Scientist: The target is a YhcH/YjgK/YiaL family protein from the PVC group.

Target sequence: MILDRLEQASRWIDLHPRFESAFNFLLRSNLENMAPGRYEIESDRIYAMVGQDMGRGREASPLETHQDYIDIQYVIEGDEWIGWDCVGPHLQVRESYDPSRDIMFFKNAPASWVHVPPGCFALLFPEDAHAPLAGQGPVRKVVVKVALK

Starting minibinder sequence: GRGYRVALLRRLEDLRDEVSESLYEAVRESLERFGFDPSDYAYAVVVRRDLLEFLEDLGLLPPDPENEENNFFQFEEGDVIVVVFPRPALERYR

Predicted complex (target, then binder):
Amino acid sequence: MILDRLEQASRWIDLHPRFESAFNFLLRSNLENMAPGRYEIESDRIYAMVGQDMGRGREASPLETHQDYIDIQYVIEGDEWIGWDCVGPHLQVRESYDPSRDIMFFKNAPASWVHVPPGCFALLFPEDAHAPLAGQGPVRKVVVKVALK
Amino acid sequence: GRGYRVALLRRLEDLRDEVSESLYEAVRESLERFGFDPSDYAYAVVVRRDLLEFLEDLGLLPPDPENEENNFFQFEEGDVIVVVFPRPALERYR
């Protein structure tokens, strides 16, 4: 898991061929005024979900993971906390992997909780089990999905 | 009956009778800032130890952000938790 300020994105761009396009979307001057919805940056290989979500606290935020996509979760406004654990044999499956949604859920409480302030992003690879929206109240965020292959 | 206590409220202003002024204002200001209409929601006040059982009975676990009827907000002050949830979920709580 990587946590950094958006202005530091150049540190991480070389980790994946599609990250430059993904971070360029987040660096748009009109990002905060974009309408909620799905935006295709490069077909289904890079797309963004712009919108508002609901903070549920730590108790009601289950660990999830993705197999086909990397998440870049950028916070515009609100109180975002993300639980984290490394994927491994210690995690107990709650819901088996659903390939139509690219998601799997676990029963375990996260090993760590990380505050993602406004202006910051969390970069989450398939090995990063994460429990987003673990804060309070609504959150304005952009989730960029970057296909691994 | 249920093994926990909950105050179920139909209106945002009813929270004033159940929680501190600071918690009430945190809820009210957040809904206003993010453009949520308080009349689209119901409100519940529970203590932390009862939260998960209440959410399970309400049918909100696991939460689904893409299903508005299965989503909620949480606000807290100490052990007191306010759950802001869609009105249709209130009918499921019976």
């Amino acid at each position: 898991m990587i946590l950094d300020r958006l202005e530091q994105a150049s540190r991480w761009i070389d980790l994946h061929p599609r990250f430059e396009s993904a971070f360029n979307f987040l660096l748009r001057s009109n990002l905060e005024n974009m309408a909620p919805g799905r935006y295709e940056i490069e077909s289904d290989r890079i797309y963004a979900m712009v919108g508002q979500d609901m903070g549920r606290g730590r108790e009601a935020s289950p660990l999830e993971t993705h197999q086909d996509y990397i998440d870049i979760q950028y916070v515009i406004e609100g109180d975002e906390w993300i639980g984290w654990d490394c994927v491994g044999p210690h995690l107990q499956v709650r819901e088996s992997y659903d390939p139509s949604r690219d998601i799997m859920f676990f029963k375990n409480a996260p090993a760590s909780w990380v505050h993602v302030p406004p202006g910051c992003f969390a970069l989450l690879f398939p090995e990063d089990a994460h429990a987003p929206l673990a804060g309070q109240g609504p959150v304005r965020k952009v989730v960029v999905k970057v296909a691994l292959k | 009956g249920r093994g926990y206590r909950v105050a179920l409220l139909r209106r945002l202003e009813d929270l004033r009778d159940e929680v501190s002024e600071s918690l009430y204002e945190a809820v009210r200001e957040s809904l206003e800032r993010f453009g949520f209409d308080p009349s689209d929601y119901a409100y519940a006040v529970v203590v932390r130890r009862d939260l998960l059982e209440f959410l399970e009975d309400l049918g909100l676990l696991p939460p689904d952000p893409e299903n508005e009827e299965n989503n909620f907000f949480q606000f807290e002050e100490g052990d007191v938790i306010v759950v802001v949830f869609p009105r249709p979920a209130l009918e499921r709580y019976r």

Colleague: Every structure and binding outcome here is computationally predicted, not measured.

Scientist: What happens to affinity when F72W, F75R and E76L are introduced into the binder?

Colleague: Predicted affinity falls sharply. In the starting design, binder loop residue Phe72 rests against target Arg56. On the binder's third strand, Phe75 covers target Gly137, and Glu76 makes a backbone hydrogen bond with target Gln136. The changes enlarge one ring, swap another for a positive charge and remove an acid. No reliable complex emerges, and the blame cannot be divided. The starting design remains the baseline.

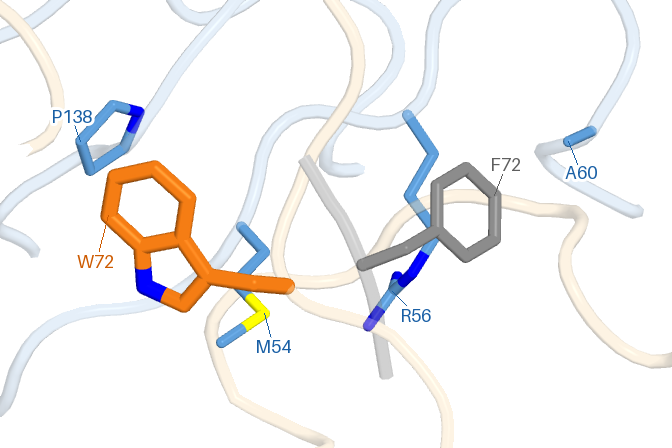
F72W laid onto the earlier pose, with the old side chain gray, the new one orange, and target Met54, Arg56, Ala60 and Pro138 blue. In every panel, a dashed line is a polar contact in that particular model; the discussion ignores those that don't recur across predictions.

Scientist: Is E68P likely to hurt the interaction?

Colleague: No, it is predicted to help. This binder loop position has no lasting target contact as either glutamate or proline, and binder Phe34 even loses its packing against target Arg140, so the contacts don't explain the gain. Proline restricts the backbone and may steady the loop. E68P joins the baseline.

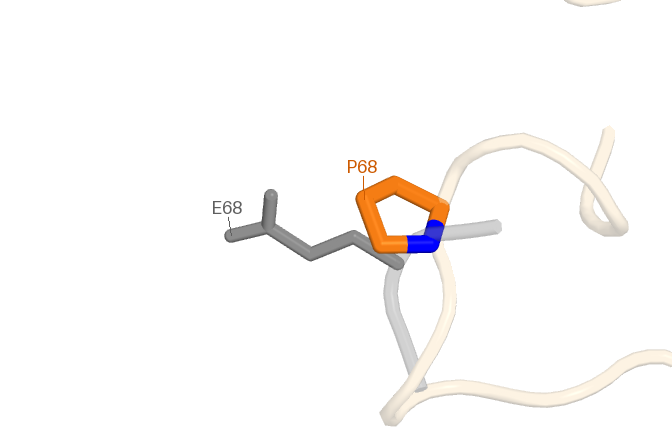
E68P, with no target residue near enough to draw.

Scientist: With R10I, would the binder be expected to hold the target more firmly?

Colleague: No, far less firmly, according to the prediction. Binder Arg10 lies in a loop with no persistent target contact, yet replacing its charge with a branched hydrophobic group leaves no dependable binding arrangement. Any effect is presumably indirect. The baseline keeps arginine.

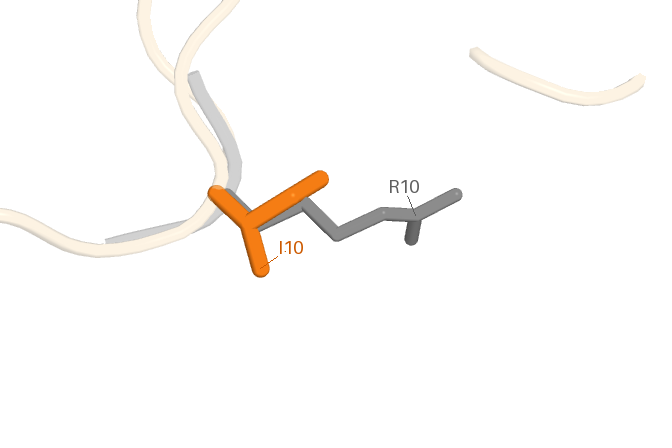
R10I laid onto the earlier pose, with no target residue close enough to show.

Scientist: Is the L61Q variant predicted to bind less well than the baseline?

Colleague: Yes, much weaker binding is predicted. Leu61, in a binder loop, only grazes target Ala60, but the glutamine variant cannot be placed with confidence. So light a contact hardly explains that. Perhaps leucine supports the binder's own packing in a way a polar amide cannot. Leucine stays.

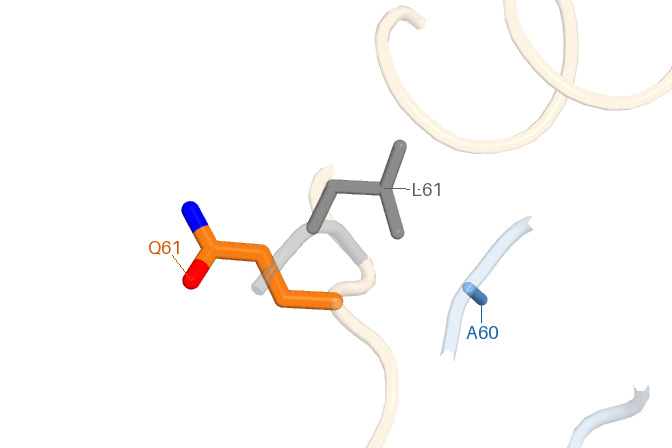
L61Q laid onto the earlier pose, beside target Ala60.

Scientist: What happens to affinity with F34Y, L52M and F72S together?

Colleague: Computed affinity drops steeply. On the binder's second helix, Phe34 contacts target Gln52, Glu77, Pro138 and Val139, of which tyrosine keeps only Gln52 and Pro138. On its third helix, Met52 meets target Glu59 as leucine does. Binder Ser72 merely brushes target Arg56 and Ala60, where the larger phenylalanine packs.

Elsewhere, binder Leu61 gains contact with target Ala60, and binder Pro62 with target Glu95 and Phe105. However, binder Arg33, Phe36 and Asn71 stop packing against target Glu77, Pro138 and Met54, respectively. Reduced aromatic packing may be the cost, though no change is isolated. None is kept.

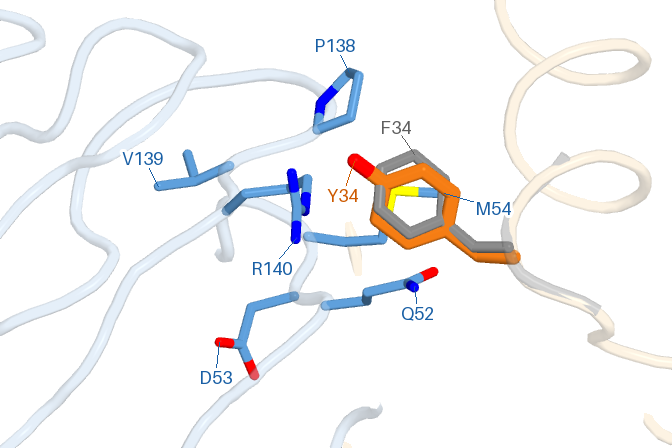
F34Y, with the old binder laid onto the new pose, among target Gln52, Asp53, Met54, Pro138, Val139 and Arg140.

Scientist: Is F73Y likely to harm the interaction?

Colleague: Yes, it is predicted to harm it badly. Phe73, on the binder's third strand, lies against target Met54, Gly137 and Pro138. Tyrosine retains those partners, and binder Leu52 gains contact with target Ala60, so lost contacts are not the explanation. The added hydroxyl may be costly to bury against this largely nonpolar patch. The baseline is unchanged.

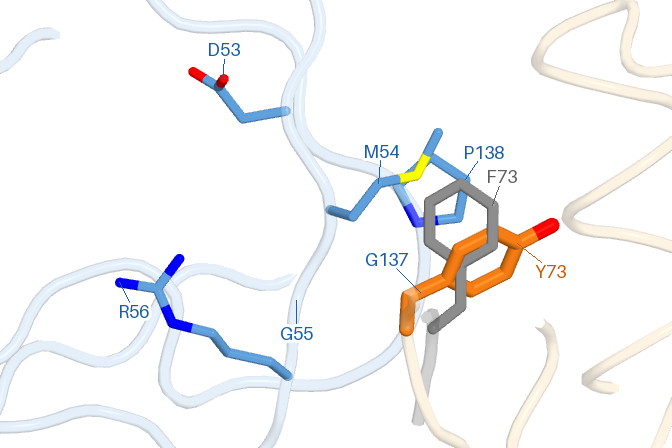
F73Y with target Asp53, Met54, Gly55, Arg56, Gly137 and Pro138.

Scientist: Would R33L, F73Y and Q74E be expected to give a firmer hold?

Colleague: No, a far looser one is predicted, with no trustworthy pose. Arg33, on the binder's second helix, forms a salt bridge with target Glu77, which leucine cannot do. Binder Gln74 pairs its backbone with target Gly55 and Gly137 and packs against target Arg56 and Gly57. Glutamate could in principle keep that pairing, but adds a charge. Since F73Y is damaging alone, the other changes can't be judged. All are dropped.

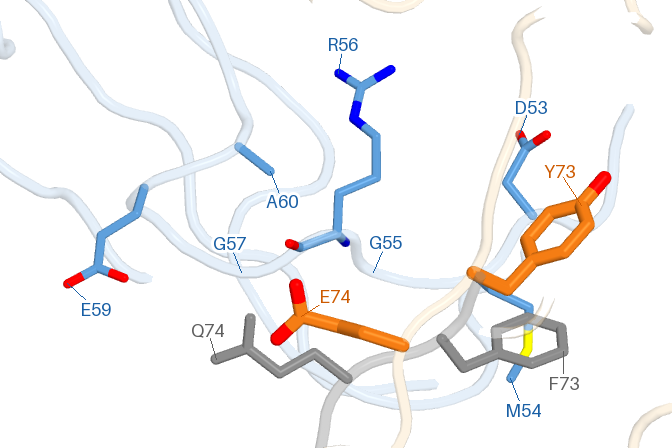
Q74E and F73Y with target Asp53, Met54, Gly55, Arg56, Gly57, Glu59 and Ala60.

Scientist: Is the R33W, F34Y and F72L variant expected to bind less well?

Colleague: Yes, far weaker binding is predicted, and its placement is uncertain. Tryptophan cannot reproduce binder Arg33's salt bridge with target Glu77. Tyrosine adds a hydroxyl to the ring beside target Pro138 and Val139, and leucine lacks the flat face that binder Phe72 offers target Arg56. Any of these could contribute, and the baseline stands.

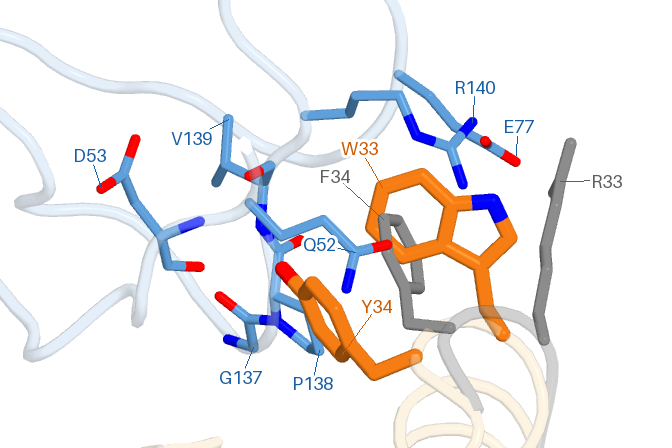
F34Y and R33W laid onto the earlier pose, near target residues including Gln52, Glu77, Pro138 and Val139.

Scientist: What happens to affinity when V47R, F73M and Q74H are introduced?

Colleague: Predicted affinity rises greatly. Position 47, on the binder's second strand, has no sustained target contact before or after. Binder Met73 keeps phenylalanine's contacts with target Met54 and Pro138, though not Gly137, and its flexible nonpolar chain may suit that patch. Binder His74 preserves the backbone hydrogen bonds to target Gly55 and Gly137, and the packing against target Arg56 and Gly57.

Binder Leu52 and Leu61 now both press on target Ala60, while binder Glu76 comes near the similarly charged target Glu59. No single change can take the credit, and all three enter the baseline.

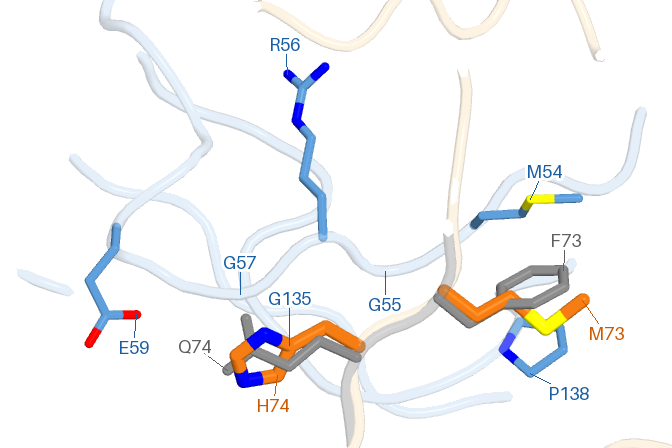
Q74H and F73M with target Met54, Gly55, Arg56, Gly57, Glu59, Gly135 and Pro138.

Scientist: Are P65L, F75L and E76K likely to hurt the interaction?

Colleague: Yes, severely, in a prediction that finds no convincing complex. Binder Pro65 only skims target Asp53, Arg56 and Leu133, but leucine there might loosen the loop. The other changes remove the aromatic ring over target Gly137 and reverse the charge beside target Gln136. Their effects aren't separable here, and none carries forward.

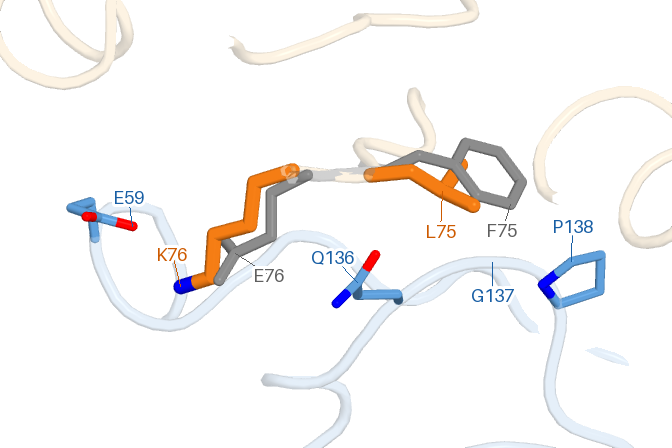
E76K and F75L laid onto the earlier pose, with target Glu59, Gln136, Gly137 and Pro138.

Scientist: Would the binder be expected to grip more firmly with P63Q, F72K and F75T?

Colleague: No, its modelled grip is much weaker, and its position is unresolved. In the baseline, binder loop residues Pro63 and Phe72 both lean on target Arg56, with Phe72 also reaching target Ala60. Lysine could repel that arginine, glutamine gives up proline's rigidity, and threonine offers target Gly137 less surface than Phe75 does. These are only possibilities. The baseline stays as it is.

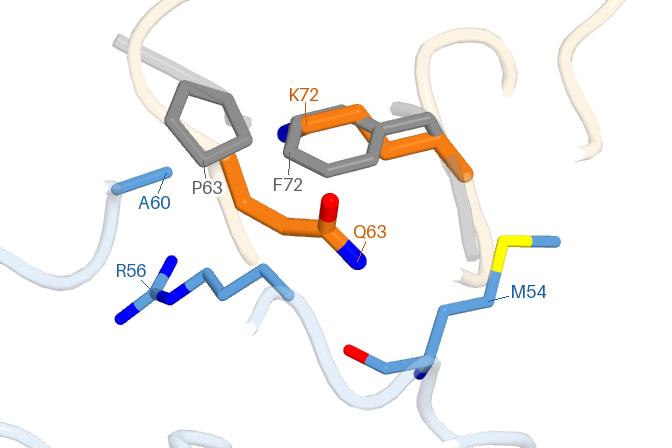
P63Q and F72K laid onto the earlier pose, with target Met54, Arg56 and Ala60.

Scientist: Is weaker binding expected from F75T alone?

Colleague: Yes, much weaker binding is predicted, again without a credible pose. Target Gly137 has no side chain, so a broad ring like binder Phe75 can lie close against its backbone. Small, branched threonine probably cannot provide that cover. This change suffices for a large loss, although that doesn't clear P63Q or F72K. Phenylalanine is retained.

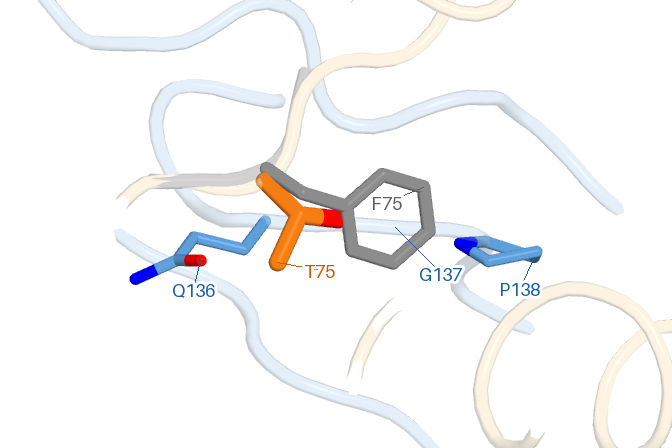
F75T laid onto the earlier pose, with target Gln136, Gly137 and Pro138.

Scientist: What does E76L do to affinity by itself?

Colleague: Computed affinity falls a long way. Binder Glu76 packs against target Gln136 and makes a backbone hydrogen bond with it. With leucine the binder shifts, leaving that residue in only glancing contact with target Glu32, Ile76 and Glu77. Binder Phe34 loses a backbone hydrogen bond with target Gln52, and binder Leu51 and Leu61 lose their packing against target Glu59 and Ala60, respectively. Glutamate's fit at Gln136 apparently outweighs any repulsion from Glu59, and it stays.

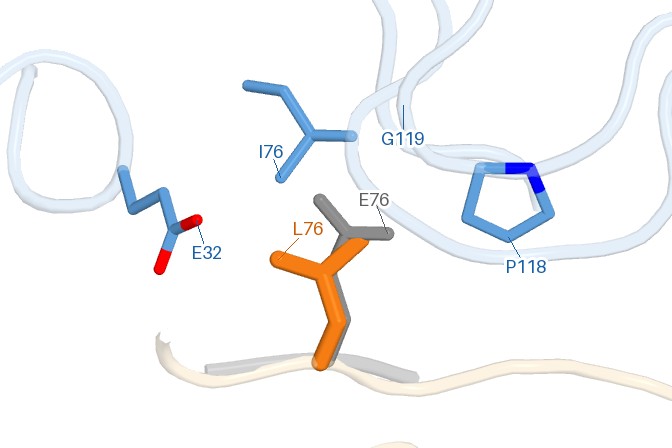
E76L, with the old binder laid onto the new pose, near target Glu32, Ile76, Pro118 and Gly119.

Scientist: Is R10I likely to hurt on the present baseline?

Colleague: No, the predicted interaction stays about the same. Neither arginine nor isoleucine at this binder position consistently touches the target. The earlier large loss may therefore depend on the surrounding sequence, or reflect uncertainty in the prediction. With no gain, the change is not adopted.

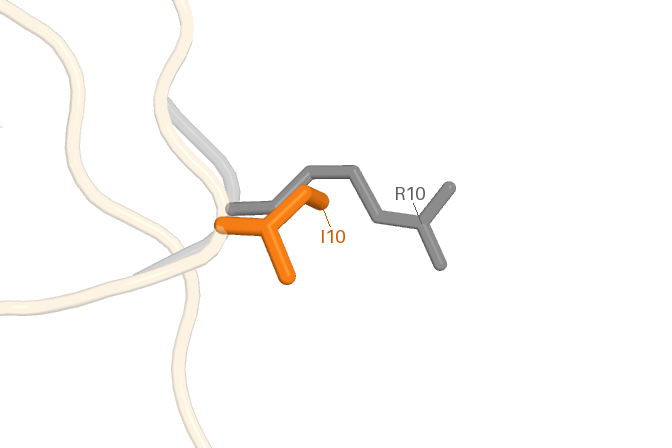
R10I, with no target residue within drawing range.

Scientist: Would R33H be expected to make the binder hold on more firmly?

Colleague: Yes, a firmer hold is predicted. Binder Arg33's salt bridge with target Glu77 becomes a hydrogen bond from histidine, which still packs there. Binder Pro68 gains packing against target Asp53, and binder Asn71 a hydrogen bond to it. Meanwhile, binder Phe34 loses its contacts with target Gln52, and binder Leu61 its packing with target Ala60. The shorter polar side chain may let the binder settle more favorably. R33H enters the baseline.

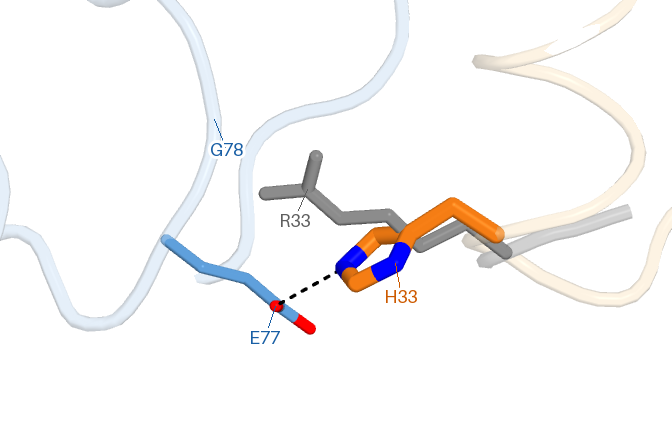
R33H with target Glu77 and Gly78.

Scientist: Are F36Y, R48N and E76W expected to weaken binding?

Colleague: Yes, a large loss is expected, with no well-defined complex. Binder loop residue Phe36 sits against target Met54 and Pro138, where a hydroxyl may be unwelcome. Arg48, on the binder's third helix, forms a salt bridge with target Glu59 that short, neutral asparagine cannot replace. Tryptophan adds bulk beside target Gln136. The individual costs are unknown, and none of the changes is kept.

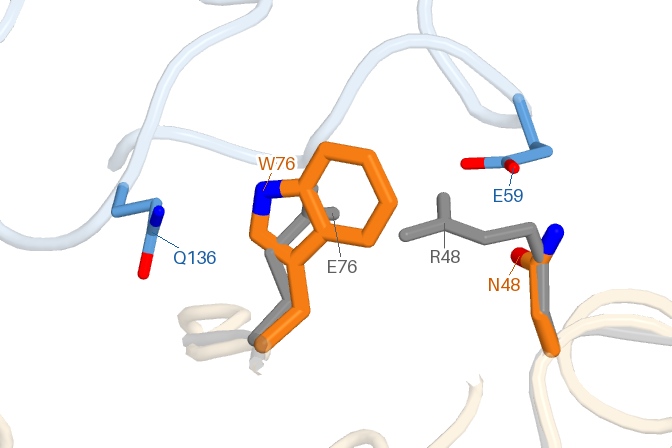
E76W and R48N laid onto the earlier pose, with target Glu59 and Gln136.

Scientist: What happens to affinity with E76K alone?

Colleague: Predicted affinity plunges, and the binder has no reliable placement. Charge alone would suggest a benefit, since binder Glu76 lies near acidic target Glu59. But lysine, like leucine, fares poorly, which suggests that glutamate's fit against target Gln136 matters more than relieving that repulsion. The baseline keeps glutamate.

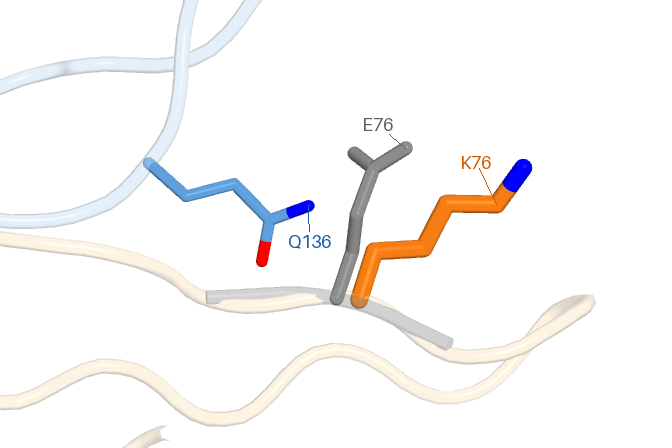
E76K laid onto the earlier pose, beside target Gln136.

Scientist: Which design is best overall?

Colleague: The one carrying R33H, V47R, E68P, F73M and Q74H. It is predicted to bind far better than the starting design, with a confidently modelled interface.

Final sequence: GRGYRVALLRRLEDLRDEVSESLYEAVRESLEHFGFDPSDYAYAVVRRRDLLEFLEDLGLLPPDPENPENNFMHFEEGDVIVVVFPRPALERYR

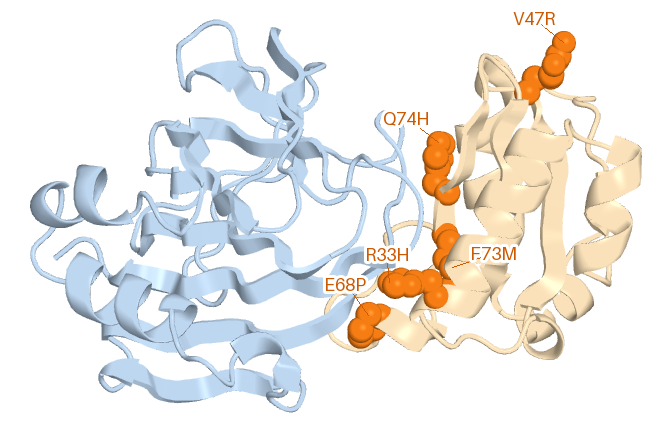
The final complex, with the target pale blue, the binder pale orange and side chains that differ from the start as orange spheres.

Scientist: What does this target want from a binder?

Colleague: The predictions favor a binder strand whose backbone pairs with target Gly55 and Gly137 through position 74. Around it, they favor a nonpolar residue at 73 against target Met54 and Pro138, phenylalanine at 75 over target Gly137, and glutamate at 76 beside target Gln136. Binder Met73 and His74 are supported only as a set with Arg47.

In the best model, binder Phe34 and Phe36 also gather around target Pro138, and binder Phe72 covers target Arg56. Binder Arg48 and Leu52 meet target Glu59 with a positive charge and nonpolar packing. Hydrogen-bonding histidine is preferred to arginine at binder position 33, facing target Glu77, and proline to glutamate in the loop at 68.

The predictions argue against tyrosine at binder position 73, threonine at 75, leucine or lysine at 76, and glutamine at 61. Replacing binder Phe34, Phe36, Arg48 or Phe72 also looks risky, although that evidence comes only from combined changes.